# Designing a minibinder for a bacterial general stress protein

A phenylalanine, set in a loop just after a proline, is the landmark of this binding site. It belongs to the target, a general stress protein with an FMN-binding split barrel domain, from Sphingomonadaceae.

Target sequence: MADSANRDQELKQMFWKELASSPFMMIGLQGVEDSRTRPWTAQIDPADGEDKEDGGTIYFFGSKSDHLVQGLGTNNRAVATYVSKGHNIFAHVHGTLTPVNDRALVEKLWNPFIASWYKDGKDDPDLALLRFDTENADIWKSESGATLVAAALRMLGRDPGEDHQRANRAEVTV

Starting minibinder, 66 residues: GMSEAEYRKFAKQLSKEASEEVEKFLEREGITPESDDYFSRFYELDYKFKRRAVANGGKITPTLLD

Predicted starting complex, target first:
């Protein structure tokens, strides 16, 4: 059994677990506004499975008047970066960002903090729900105070033999 | 199954009950909105409640956070 595949799976699971409890990401469109990122709050659909074999999905509430959202018609390639609350997980995530029109999902993900941004609530004409489909990511786990261990992970499902052949990916000693 | 309208009503009830139960849980734990980590604790518990409700066949009960 390949040790790198177990490590990749463990790091992937840690990323999703940390994100659910500390949901702040810096996200932006590649090549738009000099690839500037801004802080958005990640939402995870509670109905999604935990097995993110082929990548996962992160949702964001945003504004249709936001320059990022207006740019999606010509470029939907996005990057999101992440540092967990405990500073033990770092991630750089590539994926596709698309607007979605799903009223039930808006209802399911709604909470008082989101409501404070929209004066007309769920019917605010500026409200946008955005789907970020994660593809590949680099995930680093930092152990207490000493060594940053880096691993390059592919979130897209592929032939296990190919992934195994690429198993010796980056390690970073700080 | 649920129709689209029924599912939307379920989703609305789920988010409402989650917010109510999470706020009660945090109050019992002595964690107030002025706490630096109130927001992150709220998000974690809100997600936990909703995920447990889905795992419970869509049945929303006040005990889903313990």

Two binder helices face the site. Helix 1 lies along the target from Arg103 to Pro112. Helix 2 covers the landmark, target Phe113, and runs past target Pro23 and Ala20 to the loop around Pro46. All structures and outcomes here are computer predictions, not measurements. Each variant is made from the running best and compared with it, and every swap is in the binder.

## Variant 1: Ser19Thr

Binder Ser19, in helix 1, rests against target Pro112. Bearing the Ser19Thr swap, the binder is predicted to bind more strongly, and the swap is kept. Threonine meets the same proline, and its extra methyl group probably suits that nonpolar ring.

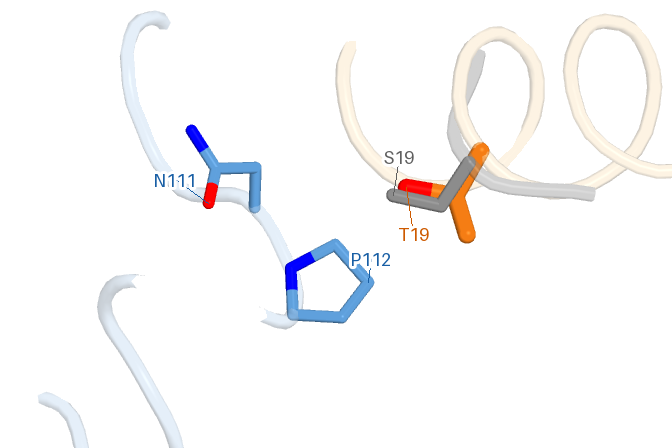
Ser19Thr, with the old side chain in gray, the new one in orange, and target Asn111 and Pro112 in blue. Each close-up shows one of several predicted models, with close polar atoms joined by dashes; some don't hold up in repeat predictions, and the text doesn't count them.

## Variant 2: Ser15Pro and Phe42Leu

Binder Ser15, in helix 1, hydrogen-bonds to the backbone of target Glu107, while Phe42, in helix 2, covers target Pro112 and Phe113. This form is predicted to perform far worse than the running best and is dropped. No reliable bound arrangement emerges. Proline may distort the helix, and leucine offers less surface than phenylalanine, but the effects cannot be separated.

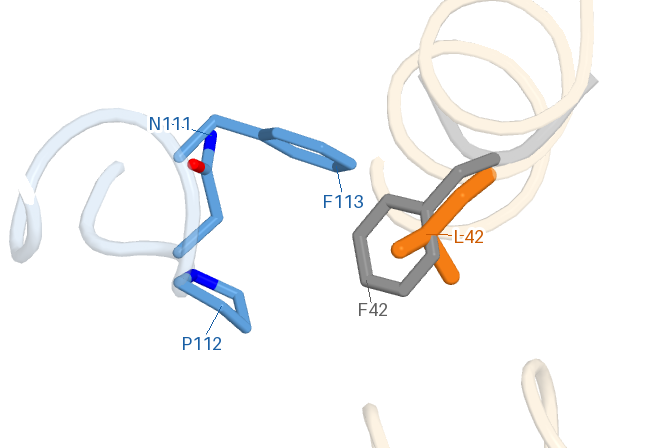
Phe42Leu, overlaid on the earlier design's pose, with target Asn111, Pro112 and Phe113.

## Variant 3: Phe39Trp

Binder Phe39, in helix 2, sits among target Pro23, Phe24 and Phe113. Under Phe39Trp, the interface is expected to become much weaker, so phenylalanine stays. The binder can no longer be placed with confidence. The larger indole ring may not fit this hydrophobic patch.

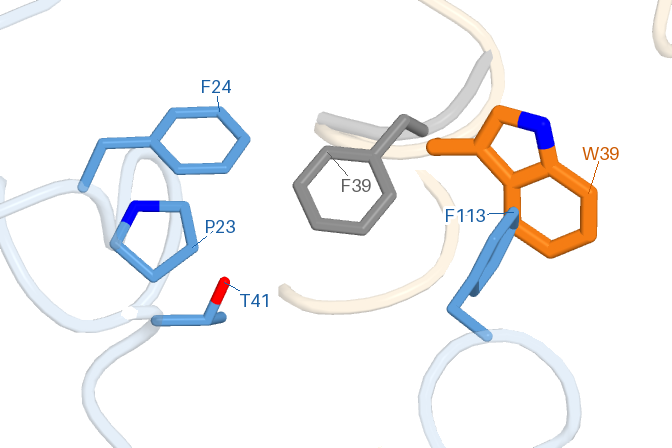
Phe39Trp, overlaid on the earlier design's pose, with target Pro23, Phe24 and Phe113.

## Variant 4: Tyr47Leu

Binder Tyr47, in helix 2, touches target Ala20, Ile44 and Pro46. The variant's predicted grip is tighter than before, and it becomes the running best. Leucine keeps the same partners, although binder Arg51 loses its hydrogen bonds to the backbone of target Pro46 and Asp48. A compact aliphatic side chain seems to match this nonpolar spot better than a phenol does.

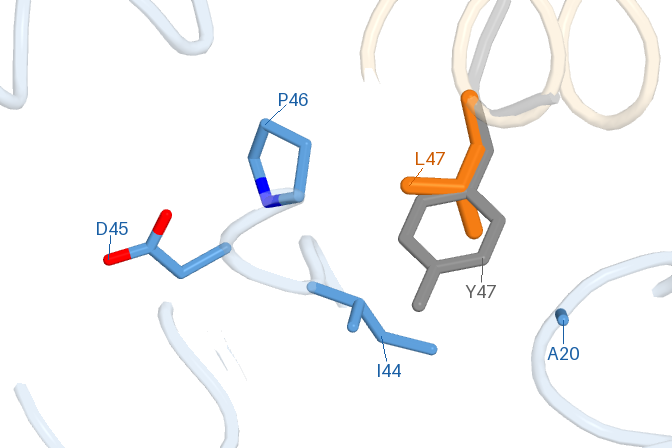
Tyr47Leu beside target Ala20, Ile44 and Pro46.

## Variant 5: Tyr43Met

In the running best, binder Tyr43 in helix 2 lies against target Ala20, Ser21 and Pro23 and hydrogen-bonds to the backbone of target Ala42. Bearing Tyr43Met, the binder has about the same computed strength, and tyrosine stays. Methionine only grazes target Ala20, Pro23, Gln43 and Asn111, while binder Phe42 gains contact with that asparagine. This gain may help offset the lost hydrogen bond.

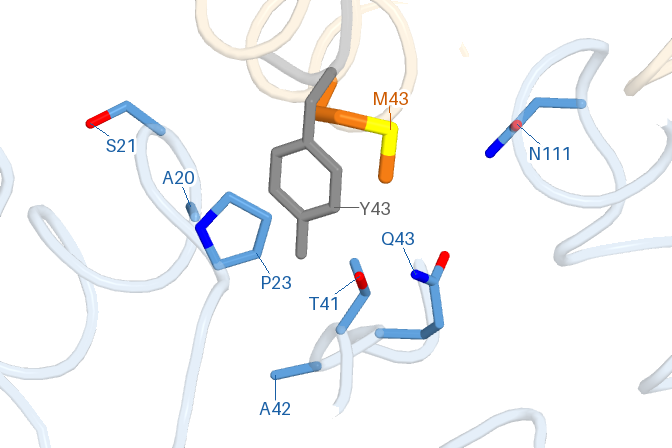
Tyr43Met among target Ala20, Pro23, Ala42, Gln43 and Asn111.

## Variant 6: Tyr43Val

The same binder tyrosine, which reaches past target Pro23 to the Ala42 backbone, now becomes valine. This form is predicted to perform far worse than the running best and is set aside, with no dependable placement on the target. Since methionine is tolerated, the likely problem is valine's short reach or its beta branching, which helices disfavor.

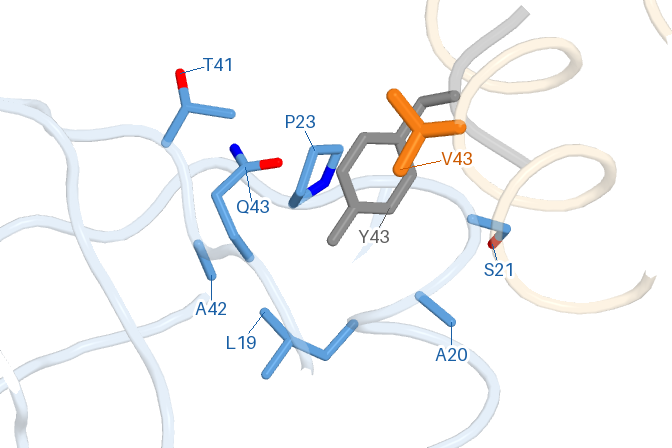
Tyr43Val with target Ala20, Ser21, Pro23 and Ala42.

## Variant 7: Ala11Arg and Phe42Tyr

Binder Ala11, in helix 1, nestles against target Glu107 and Lys108, and binder Phe42 against target Pro112 and Phe113. Under these swaps, the modelled interface becomes weaker, and neither is kept. Tyr42 retains its predecessor's partners, but Arg11 meets target Ala104 instead, and binder Arg8 loses touch with target Arg103 and Ala104. The bulky arginine may push helix 1 away, though the new hydroxyl could also contribute.

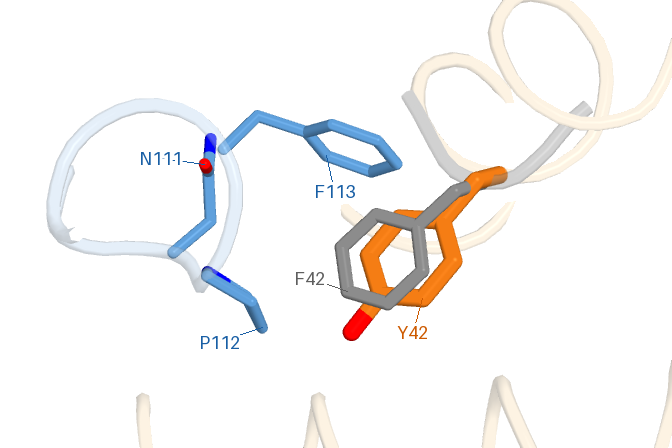
Phe42Tyr beside target Asn111, Pro112 and Phe113.

## Variant 8: Arg51Tyr

Binder Arg51, in helix 2, touches target Pro46 and forms a salt bridge with target Glu50. The variant's computed grip is far looser than before, so arginine stays. Tyrosine contacts target Pro46, Gly49 and Glu50 but has no positive charge, and binder Leu47 slips off that proline. Both the missing salt bridge and the disturbed packing probably matter.

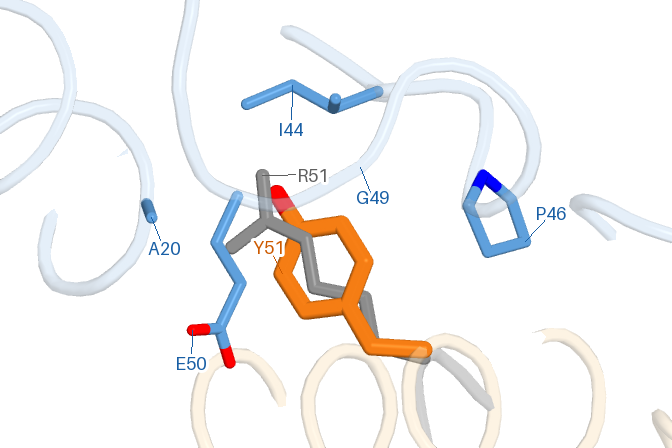
Arg51Tyr near target Pro46, Gly49 and Glu50.

## Variant 9: Lys50Glu

Binder Lys50, in helix 2, leans on target Pro46 and hydrogen-bonds to the backbone of target Lys108 and Trp110. Bearing Lys50Glu, the binder is predicted to bind far less strongly, and the swap is discarded. No trustworthy complex is found. Lysine can donate hydrogen bonds to backbone carbonyls, whereas glutamate would probably repel those oxygens.

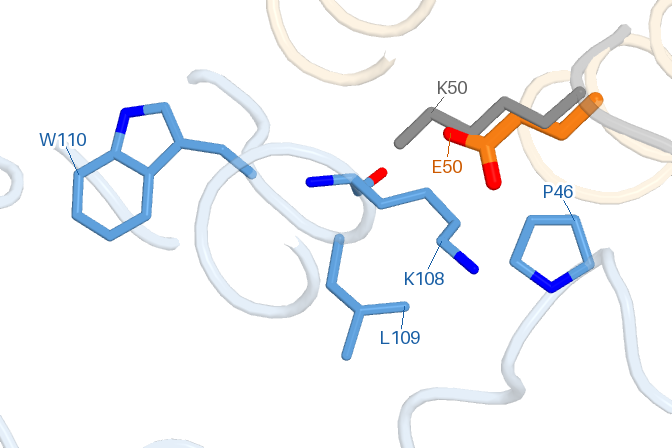
Lys50Glu, overlaid on the earlier design's pose, with target Pro46, Lys108 and Trp110.

## Variant 10: Val54Leu and Leu64Met

Binder Val54, in helix 2, touches target Pro46, while Leu64, in a binder loop, makes no lasting contact with the target. This form is predicted to perform better than the running best, and both swaps are carried forward.

Leu54 reaches target Ala47 as well as Pro46, and Met64 remains off the interface. Binder Phe42 picks up target Asn111, and binder Arg51 comes near the like charge of target Lys52. Leucine's longer reach is the likelier source of the gain, but neither swap is tested alone.

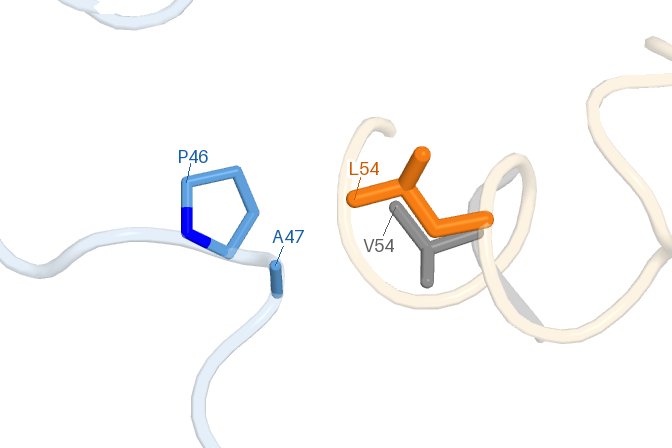
Val54Leu beside target Pro46 and Ala47.

## Variant 11: Arg8Gln and Ser15Gln

In helix 1, binder Arg8 lies against target Arg103 and Ala104, and binder Ser15 now hydrogen-bonds to the backbone of target Glu107 and Lys108. Under these swaps, the interface is expected to become much weaker, and both are dropped. Gln8 keeps the same neighbors, but Gln15 trades the backbone bonds for contact with target Trp110, and binder Phe42 loses target Asn111. This points toward position 15 without isolating it.

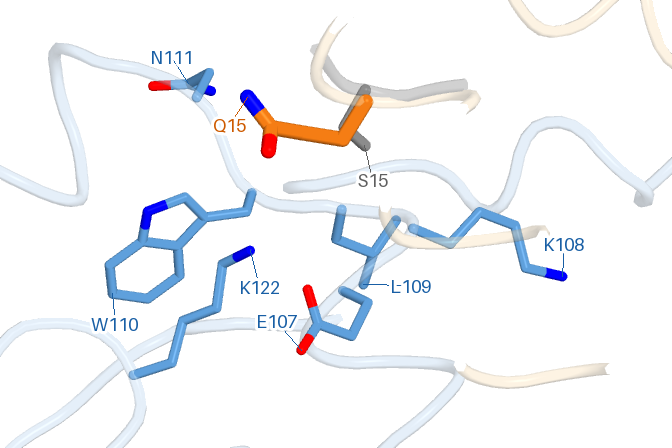
Ser15Gln with target Glu107, Lys108 and Trp110.

## Variant 12: Lys12Arg

Binder Lys12, in helix 1, rests on target Glu107. The variant's predicted grip is about as tight as before, so lysine stays. Arginine forms a salt bridge with that glutamate but also approaches the positive target Lys122, and binder Ser40 gains contact with target Ser21. Attraction and repulsion may roughly cancel.

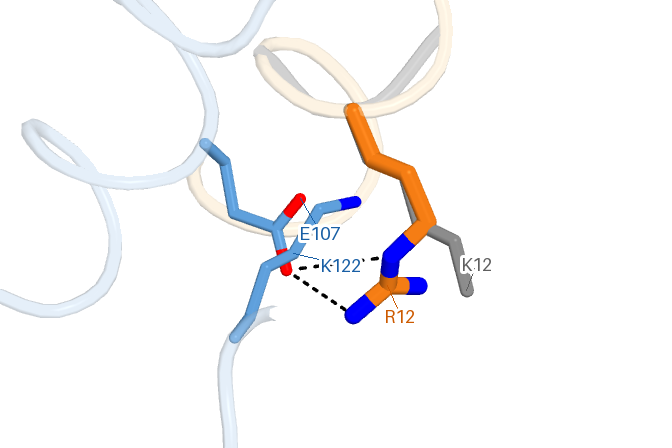
Lys12Arg with target Glu107 and Lys122.

## Variant 13: Leu54Trp

Binder Leu54 covers target Pro46 and Ala47. Bearing Leu54Trp, the binder is computed to bind less strongly, and leucine stays. Tryptophan keeps target Ala47 but leaves Pro46 for Lys108. Binder Ser40 loses its hydrogen bond to target Lys85, and binder Arg51 is no longer near target Lys52. The large ring may shift helix 2, costing more than any relief from repulsion returns.

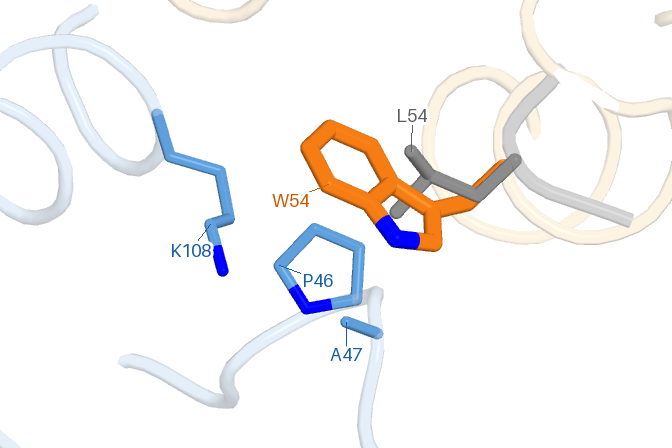
Leu54Trp near target Pro46, Ala47 and Lys108.

## Variant 14: Ser15Glu

Binder Ser15, with its hydrogen bonds to the backbone of target Glu107 and Lys108, now changes alone. The Ser15Glu form is predicted to perform far worse than the running best and is not kept. Glutamate touches target Trp110 and forms a salt bridge with target Lys122, but the backbone bonds vanish, and binder Phe42 loses target Asn111. A new charge pair apparently cannot replace a small hydroxyl fitted close to the backbone.

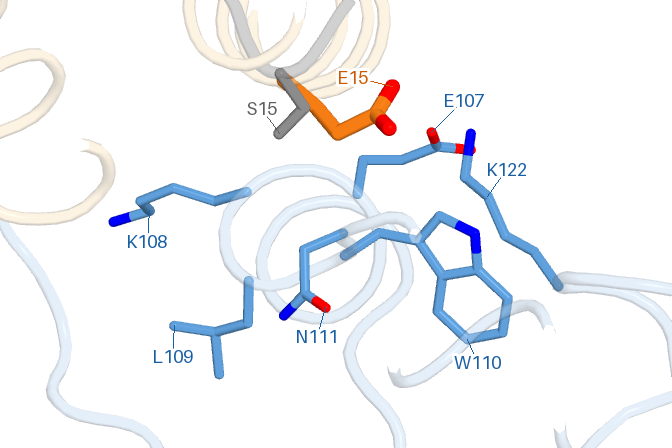
Ser15Glu with target Glu107, Lys108, Trp110 and Lys122.

## Variant 15: Tyr43Ser and Glu44Ile

Binder Tyr43 contacts target Ala20, Ser21, Pro23 and the Ala42 backbone, and its helix 2 neighbor Glu44 touches target Ser21. Under these swaps, the modelled interface becomes much weaker, and both are discarded. The new residues only brush target Ala20 and Ser21, and binder Phe42 loses target Asn111. Too little reach at position 43 would agree with the valine result, though isoleucine may share the cost.

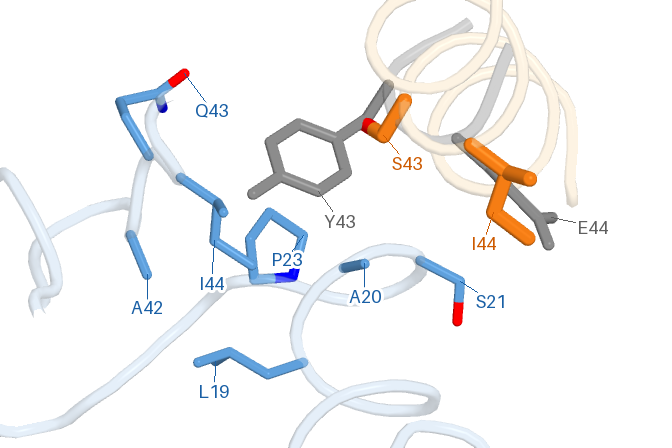
Tyr43Ser and Glu44Ile with target Ala20, Ser21, Pro23 and Ala42.

## Variant 16: Glu44Arg

Binder Glu44, next to target Ser21, has its charge reversed. The variant's computed grip is about the same as before, and glutamate stays. Arginine touches the same serine, and binder Arg51 no longer sits close to target Lys52. Charge seems to matter little at position 44.

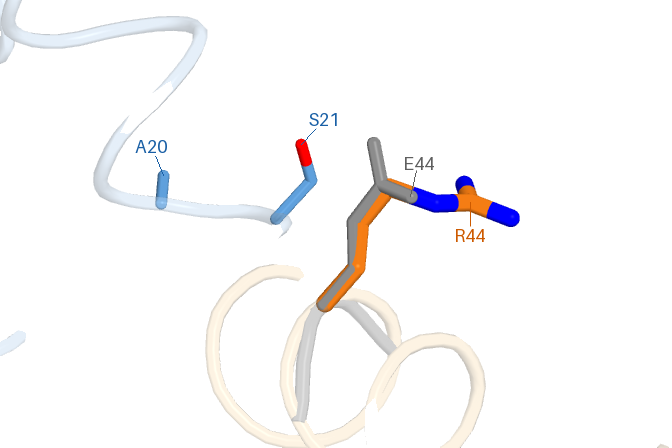
Glu44Arg beside target Ala20 and Ser21.

## Variant 17: Phe39Glu

Binder Phe39 lays its ring against target Pro23, Phe24 and Phe113. Bearing Phe39Glu, the binder is predicted to bind far less strongly, and the swap is dropped. Glutamate retains only target Phe113. Binder Ser40 also loses its bond to target Lys85, and binder Phe42 its contact with target Asn111. A carboxylate probably covers this patch poorly and is costly to remove from water.

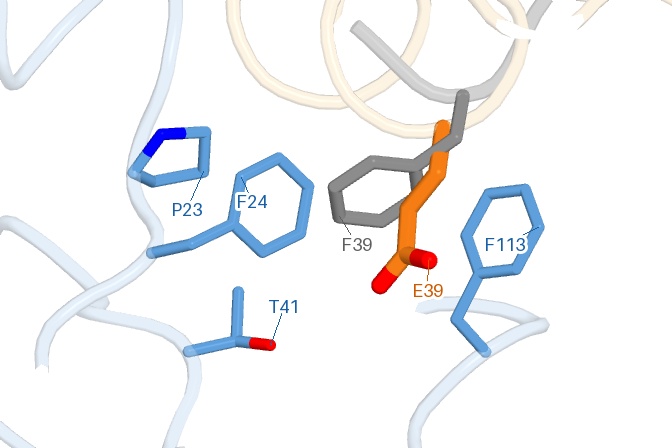
Phe39Glu with target Pro23, Phe24 and Phe113.

## Variant 18: Lys50Arg

Binder Lys50 links target Pro46 with the backbone of target Lys108 and Trp110. The Lys50Arg form is predicted to perform far worse than the running best, so lysine stays. Arginine makes the same contacts, and only the one between binder Phe42 and target Asn111 disappears. The contacts do not explain so large a drop, though the broader guanidinium group may fit less well.

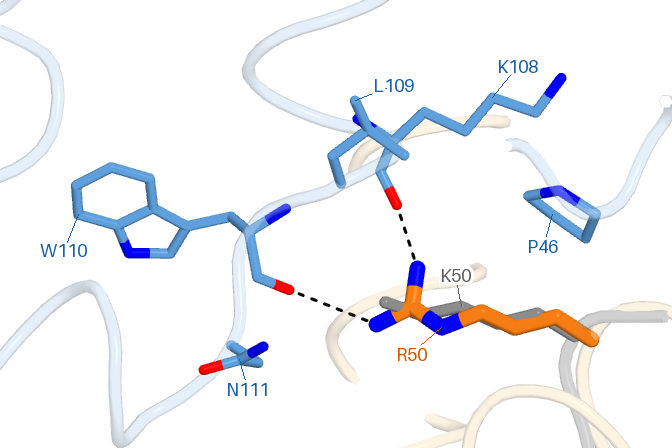
Lys50Arg with target Pro46, Lys108, Trp110 and Asn111.

## The overall best design

Variant 10 is the overall best, carrying Ser19Thr, Tyr47Leu, Val54Leu and Leu64Met. It is predicted to bind far better than the starting design, and its interface is modelled with confidence.

Final sequence: GMSEAEYRKFAKQLSKEATEEVEKFLEREGITPESDDYFSRFYELDLKFKRRALANGGKITPTMLD

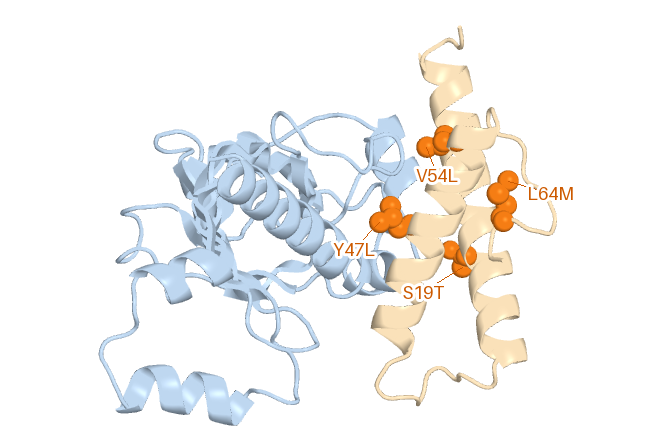
The whole final complex, with the target in pale blue, the binder in pale orange, and side chains that differ from the start as orange spheres.

## What this target wants from a binder

The predictions favor a closely fitted hydrophobic face on binder helix 2. This means phenylalanine at 39, against target Pro23, Phe24 and Phe113, and a long side chain, tyrosine or methionine, at 43. Around target Pro46 they favor leucine at binder position 47 and probably at 54. Binder Phe42 and the small Ala11 are sensible to retain, although both are changed only in paired swaps.

The favored polar anchors are binder Ser15 and Lys50, which bond to the target backbone between Glu107 and Trp110, and binder Arg51, which pairs with target Glu50. Threonine is preferred to serine at binder position 19, while positions 12 and 44 accept arginine with little predicted change.

The predictions argue against tryptophan at binder position 39 or 54, glutamate at 39, short side chains at 43, larger ones at 15, and tyrosine at 51. At position 50, even a swap that keeps the positive charge is strongly disfavored.